A minibinder against a Halobacteroidaceae phosphoenolpyruvate--glycerone phosphotransferase

The starting design was a 63-residue helical minibinder that laid its first two helices against a mostly helical face of the target, phosphoenolpyruvate--glycerone phosphotransferase from Halobacteroidaceae. All structures and outcomes here were computed, so they are plausible predictions that no experiment has checked.

Target sequence, possibly one domain of the protein: MIGIVLVSHSRKLAEGIEELALEMIPRKIPLVSIGGDEDGRIGTDIDEIIEAVKEVYSENGVLIIGDVGSSLMNSKEALDILELDGYENVAVSGAPLVEGAMIAAVEANLGKGLREIKRKVESKRIIEWI

Starting binder: SSPFVRFIRFAANYIIEEGNLEAMEHFLRFVSSGKLVDAQSPEDRAILKELRIQYRAAIKAAS

In silico complex, binder last:
């Protein structure tokens, strides 16, 4: 099963999304949510992203879903460091966080692979439903 | 409808289109939860009721 990391400017938002996504699937998946506090001063730094990816990492890889530009930029920088540390099977998506997390959780629970899940999370289906 | 119920409808449509029996059965149990149903407005509860009917039919067809 792939691991999922939700990166948000708001920790409470990411944790709420995680709870809901996990309740909608029949089996628990490797999923963690991280984000900044109310002030935005702590949370989405690169080190926290690296730690979260390592926590859920397996041979199947990890999908990171970020909600805003800084979350995505920091996630992409984290990929460079993770690659040097031997954690190469990691992808980043800027798909809408709530809908993307739901799709990723459902597909991970079905045993789908990282590339297929990233494609589905970024698919036109999300746009048409929103 | 509330943002929560709109999200639930989005998830419901995605899961039923995938057509996986186990996922549909689990989702039916989720939307049938007493705590979930009791926490919603009368309008939102009606939407959830319709989803449960849709899911029972889809599960029967896939069985």
């Amino acid at each position: 099963m792939i691991g999922i990391v939700l990166v948000s400017h708001s920790r409470k938002l990411a944790e709420g999304i995680e709870e809901l996504a996990l309740e909608m699937i029949p089996r628990k998946i490797p999923l963690v949510s991280i984000g900044g506090d109310e002030d935005g001063r702590i949370g989405t730094d690169i080190d926290e992203i690296i730690e979260a990816v390592k926590e859920v990492y397996s041979e199947n890889g990890v999908l990171i879903i970020g909600d805003v530009g800084s979350s995505l930029m920091n996630s992409k920088e984290a990929l460079d460091i993770l690659e040097l540390d031997g954690y190469e099977n990691v992808a980043v998506s800027g798909a809408p966080l709530v809908e993307g997390a739901m799709i990723a959780a459902v597909e991970a629970n079905l045993g789908k692979g990282l590339r297929e899940i990233k494609r589905k999370v970024e698919s036109k289906r999300i746009i048409e439903w929103i | 409808s509330s943002p929560f119920v709109r999200f639930i409808r989005f998830a419901a449509n995605y899961i039923i289109e995938e057509g996986n029996l186990e996922a549909m059965e689990h989702f039916l149990r989720f939307v049938s939860s007493g705590k979930l149903v009791d926490a919603q407005s009368p309008e939102d509860r009606a939407i959830l009721k319709e989803l449960r009917i849709q899911y029972r039919a889809a599960i029967k067809a896939a069985s």

On binder helix 1, F4, F7, F10, A11, Y14 and I15 covered a largely hydrophobic patch that included target L20, M24, M102, I103, V106 and W129, while binder E17 and E18 paired with target R125. From helix 2, H26, F27 and F30 gathered around target M24, and binder E22 reached target P26 and R27 in the adjoining loop. Each round mutated the parent, meaning the best design so far, and was judged against it.

Round 1 made F7T, which was predicted to be strongly advantageous. The phenylalanine had lain against target L20, M24, V98, E99 and M102, and threonine kept only L20, V98 and M102. The ring may have been too bulky here, with a short branched side chain letting helix 1 sit more comfortably. F7T was carried forward.

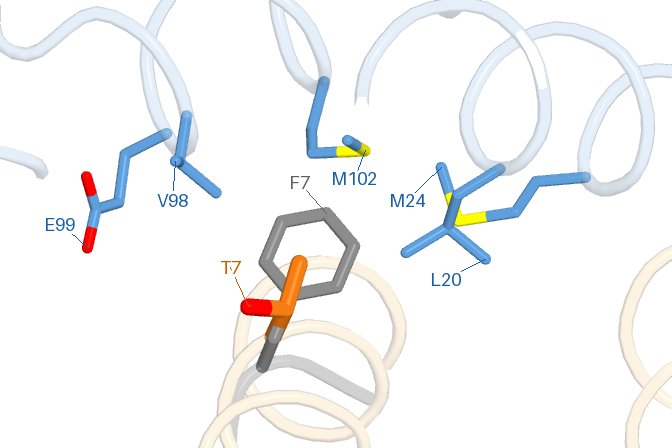
F7T with target L20, M24, V98, E99 and M102, showing the old side chain in gray, the new one in orange and target residues in blue. These views use one predicted model apiece and draw its polar contacts as dashes; the text follows the consensus of the predictions, so the two can differ.

In round 2, F27A on helix 2 was predicted to be advantageous. Alanine only grazed target M24, where the ring had rested, and binder E18 gained a salt bridge to target K112. Removing bulk perhaps let the neighbouring side chains settle better. This variant became the parent.

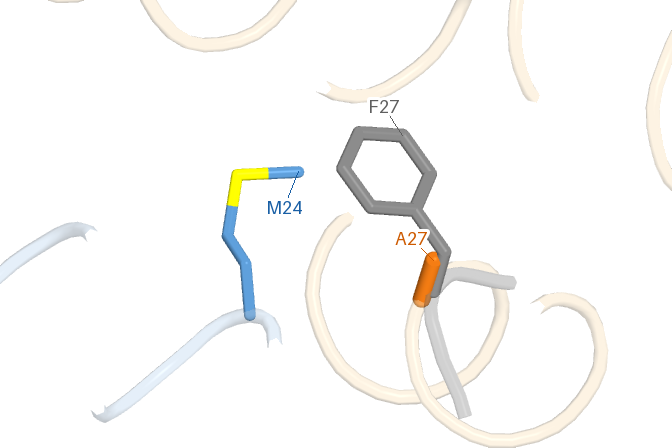
F27A beside target M24.

Round 3 combined M24F and E25Q on binder helix 2, a pair predicted to be severely damaging. Neither position held a lasting contact with the target before or after, yet binder F4 lost target L20, and binder T7 and F10 both lost target M102. The effect was probably indirect and cannot be assigned to either mutation alone. Both were dropped.

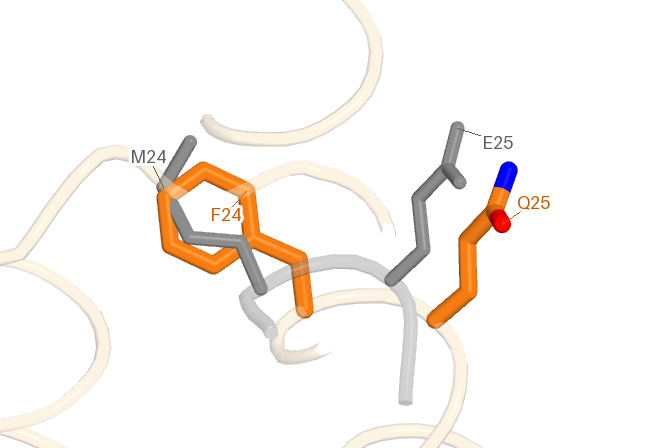
Binder mutations M24F and E25Q, with no target residue near enough to draw.

A11I, in round 4, was predicted to be damaging. The alanine on helix 1 had sat against target M24 and M102, and isoleucine reached I103 and V106 as well. However, binder F4 came away from target L20, and binder T7 and F10 from target M102, suggesting that the larger residue propped its neighbours off the surface. Alanine stayed.

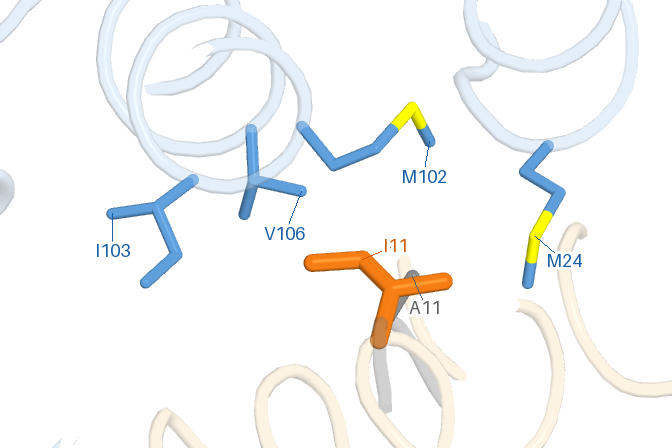
A11I with target M24, M102, I103 and V106.

Round 5 tested Y14F, and the prediction was that it would be highly damaging. Tyrosine had contacted target I103, V106, E107 and R125, with a hydrogen bond to E107. Without the hydroxyl, the ring kept only I103 and R125, while binder F10 lost target M102 and binder A11 lost target M24. The hydrogen bond likely helped hold the ring in place, and tyrosine was retained.

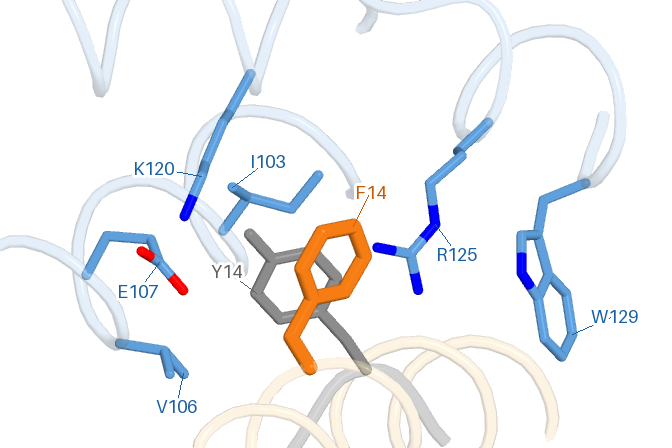
Y14F among target I103, V106, E107, K120, R125 and W129.

Round 6 brought F4L and A12S to helix 1, and together they were predicted to be advantageous. Leucine leaned on target L20 as phenylalanine had, and position 12 still only brushed target M24. Binder F10 lost its contact with target M102. These contacts do not explain the gain, and neither mutation was tested alone. Both passed into the parent.

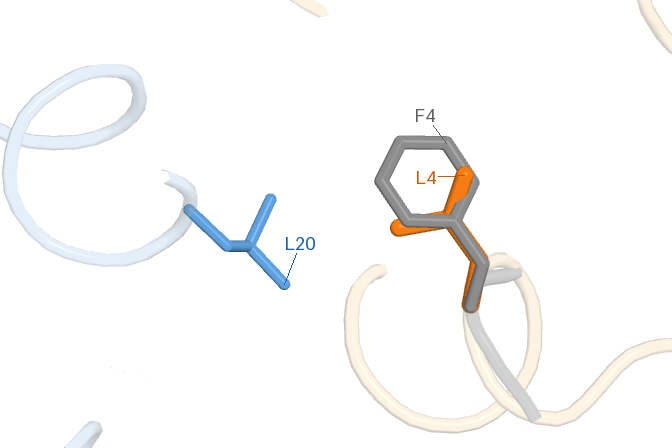
F4L next to target L20.

In round 7, Y14W was predicted to be tolerated, with no clear gain or loss. Tryptophan kept the hydrogen bond to target E107 and lay against target I103, V106, K120 and R125. Binder E18 also met target E107, and binder K35 formed a salt bridge with target E23. Like tyrosine, tryptophan combines an aromatic face with a hydrogen bond donor, which may explain the tie. The parent kept Y14.

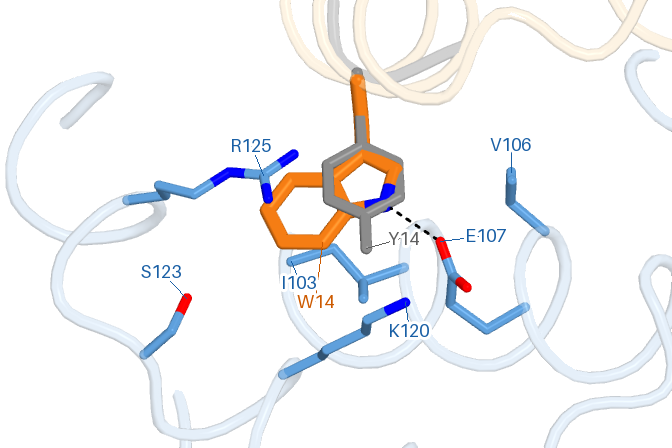
Y14W with target I103, V106, E107, K120, S123 and R125.

E18N, at the end of helix 1, was predicted to be neutral in round 8. Glutamate had touched target L110 and formed salt bridges with K112 and K120, but it also sat near the target's negatively charged E107. Asparagine only skimmed E107 and L110, and binder T7 lost target M102. Lost attraction and relieved repulsion may have cancelled out. E18 remained.

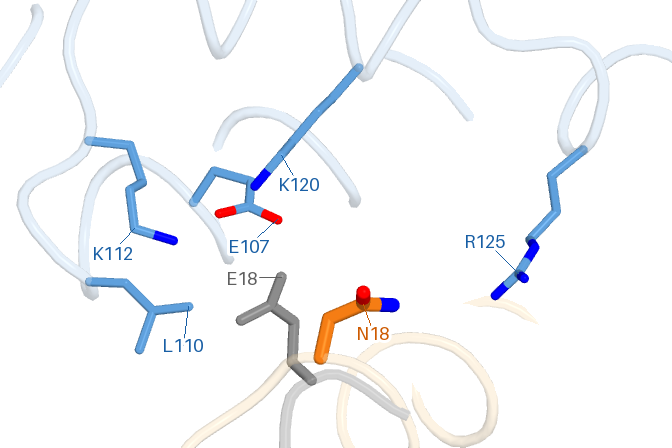
E18N near target E107, L110, K112, K120 and R125.

Round 9 paired A23Q with A62L, and the combination was predicted to be tolerated without benefit. On helix 2, A23 had hardly reached target P26, whereas glutamine rested on target P26 and L110 and hydrogen bonded to target N109 and the V106 backbone. Position 62, on helix 4, stayed off the interface. Possibly offsetting the new bonds, binder T7 lost target M102, binder E18 its salt bridge to target K120, and binder H26 its hydrogen bond to the backbone of target I25. Neither mutation was kept.

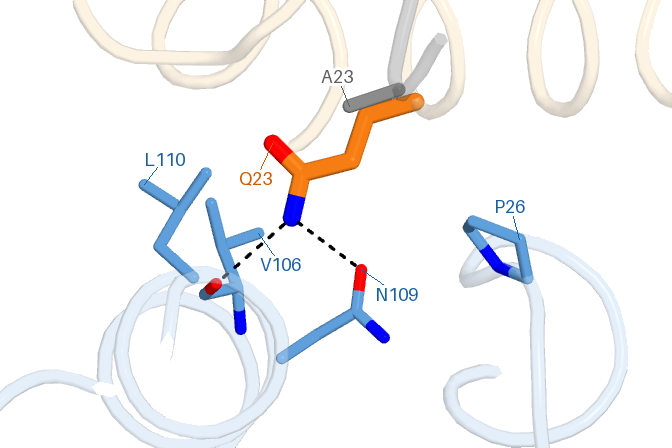
A23Q with target P26, V106, N109 and L110.

Round 10 made A62L alone, which was predicted to be damaging. Neither side chain had a steady contact with the target, so the interface offers no explanation. Since the preceding pair had broken even, A23Q may have compensated for this cost. The parent was unchanged.

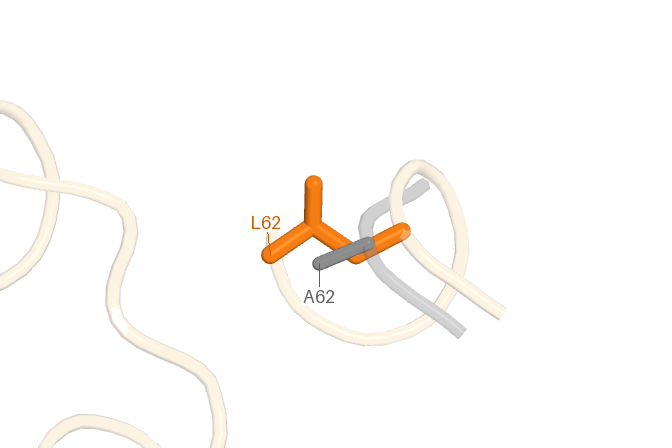
A62L, with no target residue close enough to show.

For Y14N in round 11, the predicted effect was severely damaging. Asparagine still hydrogen bonded to target E107 but gave up all the ring's packing, and the binder shifted. Its T7 moved from target L20 and V98 to E99 and I103, and its I8 from target L20 to M102. The hydrogen bond alone was apparently too little to anchor the helix, and the mutation was discarded.

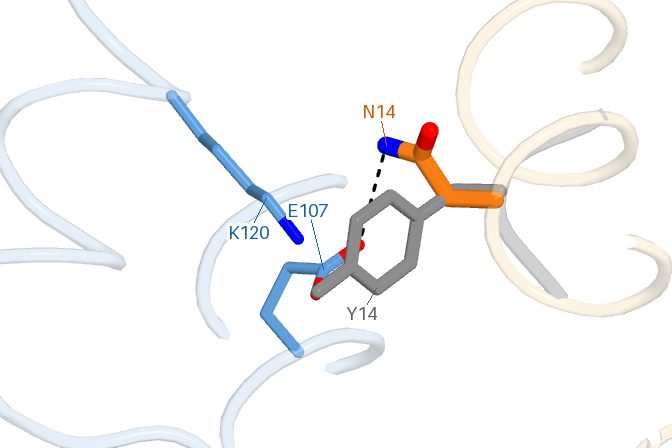
Y14N with target E107 and K120, the old binder overlaid on the new pose.

Round 12 introduced F10E, also predicted to be highly damaging. Phenylalanine had spanned target E99, I103, I126 and W129, of which glutamate kept only I103. The binder again slid, with its T7 leaving target L20 and V98 for E99 and I103. A carboxylate probably suits this mostly hydrophobic site poorly, especially with the target's acidic E99 nearby. F10 stayed.

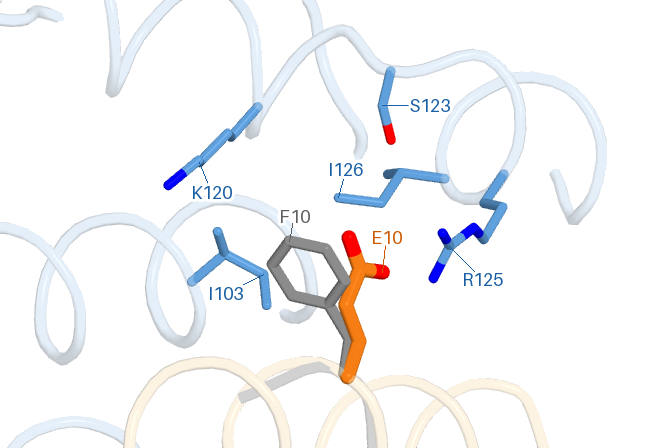
F10E with target I103, K120, S123, R125 and I126, the old binder overlaid on the new pose.

In round 13, S12V was predicted to be very damaging. Valine, like serine, scarcely met target M24, while binder F10 gained a contact with target M102 and binder E18 one with target E107. The contacts do not account for the result, although valine's branching close to the backbone may fit badly at this point in helix 1. Serine was kept.

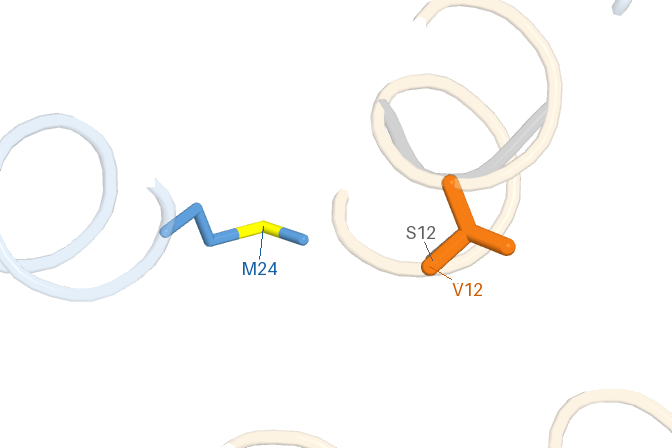
S12V beside target M24.

I15L followed in round 14 and was predicted to be damaging. Both isomers rested on target V106, but on helix 2, binder E22 lost target P26 and binder H26 lost its hydrogen bond to the backbone of target I25. The shape of isoleucine may help position helix 2 against that loop. The parent retained I15.

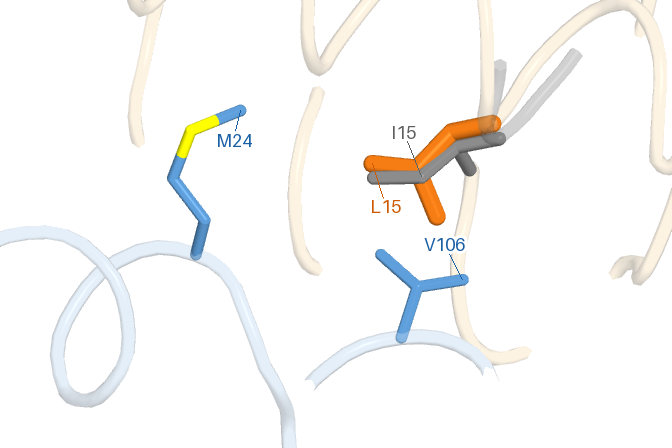
I15L with target M24 and V106.

Round 15 reversed a charge on helix 1 with E17R, which was predicted to be tolerated, leaving the design about level with the parent. The salt bridge to target R125 gave way to two neighbouring positive charges, but arginine also lay along target R125 and W129. That added packing plausibly made up for the lost pairing. The mutation was not adopted.

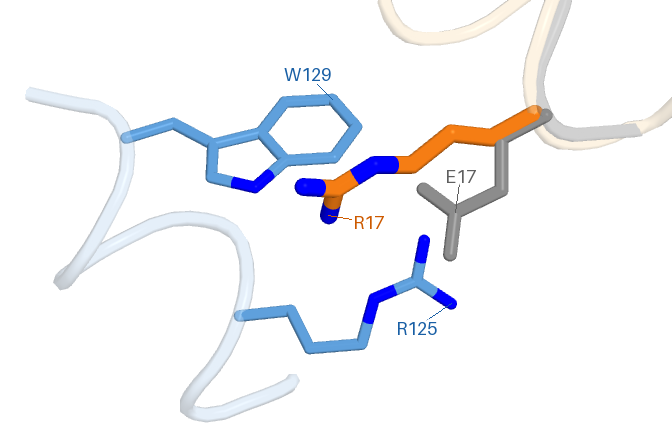
E17R with target R125 and W129.

Y14R, in round 16, was predicted to be strongly damaging. Arginine formed a salt bridge with target E107 but lost target I103, V106 and R125 and came near the target's positive K112 and K120. The binder shifted much as it had with asparagine, again suggesting that a polar link to E107 cannot replace the ring. Y14 was left in place.

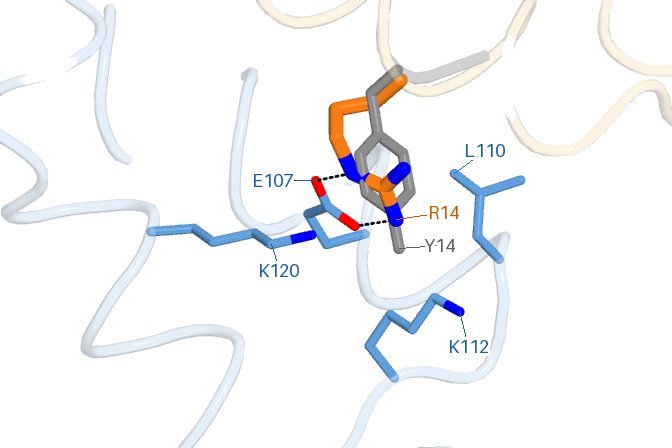
Y14R with target E107, L110, K112 and K120, the old binder overlaid on the new pose.

Round 17 tried F10R, with a severely damaging predicted effect. Arginine paired with target E99 and still touched W129, but it lost target I103 and I126, and binder T7 lost target M102. With both charges faring badly, this site appeared to favor hydrophobic coverage over an ion pair. The parent kept phenylalanine.

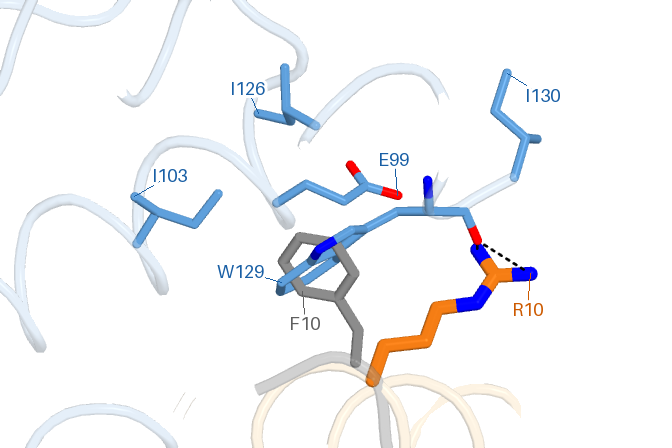
F10R among target E99, I103, I126, W129 and I130.

In round 18, E17D was predicted to be damaging. Aspartate preserved the salt bridge to target R125, so the contacts leave the loss unexplained. It is shorter and less favorable in a helix than either glutamate or arginine, which may have mattered more than charge. It was not carried forward.

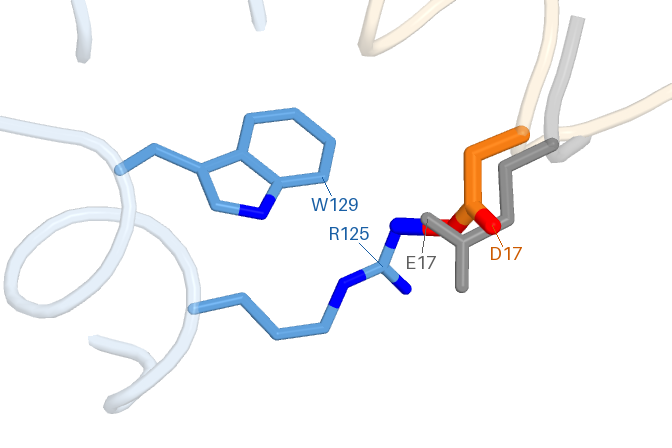
E17D with target R125 and W129.

The best design overall was the one from round 6, carrying F4L, T7 in place of F7, A12S and F27A. It was predicted to be far better than the start, and its interface was modelled with confidence.

Final binder: SSPLVRTIRFASNYIIEEGNLEAMEHALRFVSSGKLVDAQSPEDRAILKELRIQYRAAIKAAS

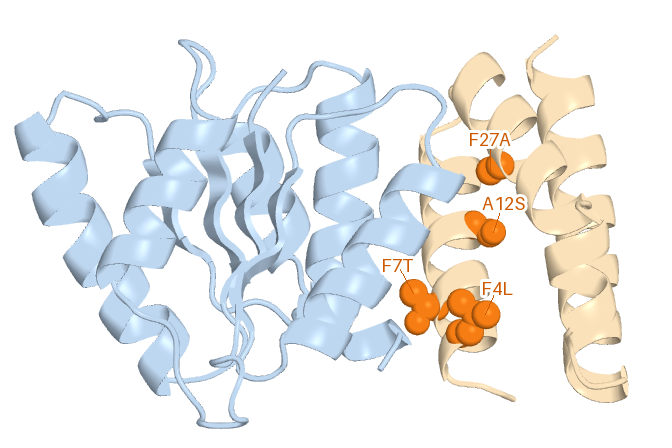
The whole final complex, with the target in pale blue, the binder in pale orange and side chains that differ from the start as orange spheres.

Against this target, the predictions favor an interface carried by binder positions 10 and 14. Position 10 did best as phenylalanine, covering target I103, I126 and W129. Position 14 called for an aromatic ring that also donates a hydrogen bond to target E107, either tyrosine or tryptophan. Around them, the predictions favor small residues, with threonine at 7 and alanine at 11 and 27, along with isoleucine at 15 and the pairing of leucine at 4 with serine at 12. Binder H26 and F30, which were never varied, completed the cover of target M24. The polar edge was more forgiving, accepting arginine at 17 or asparagine at 18.

The predictions argue against charged residues at 10, losing either the ring or the donor at 14, large hydrophobic side chains at 7, 11 or 27, valine at 12, leucine at 15 and aspartate at 17. They also suggest caution with mutations away from the interface, and with adding a contact or salt bridge at the expense of existing hydrophobic packing.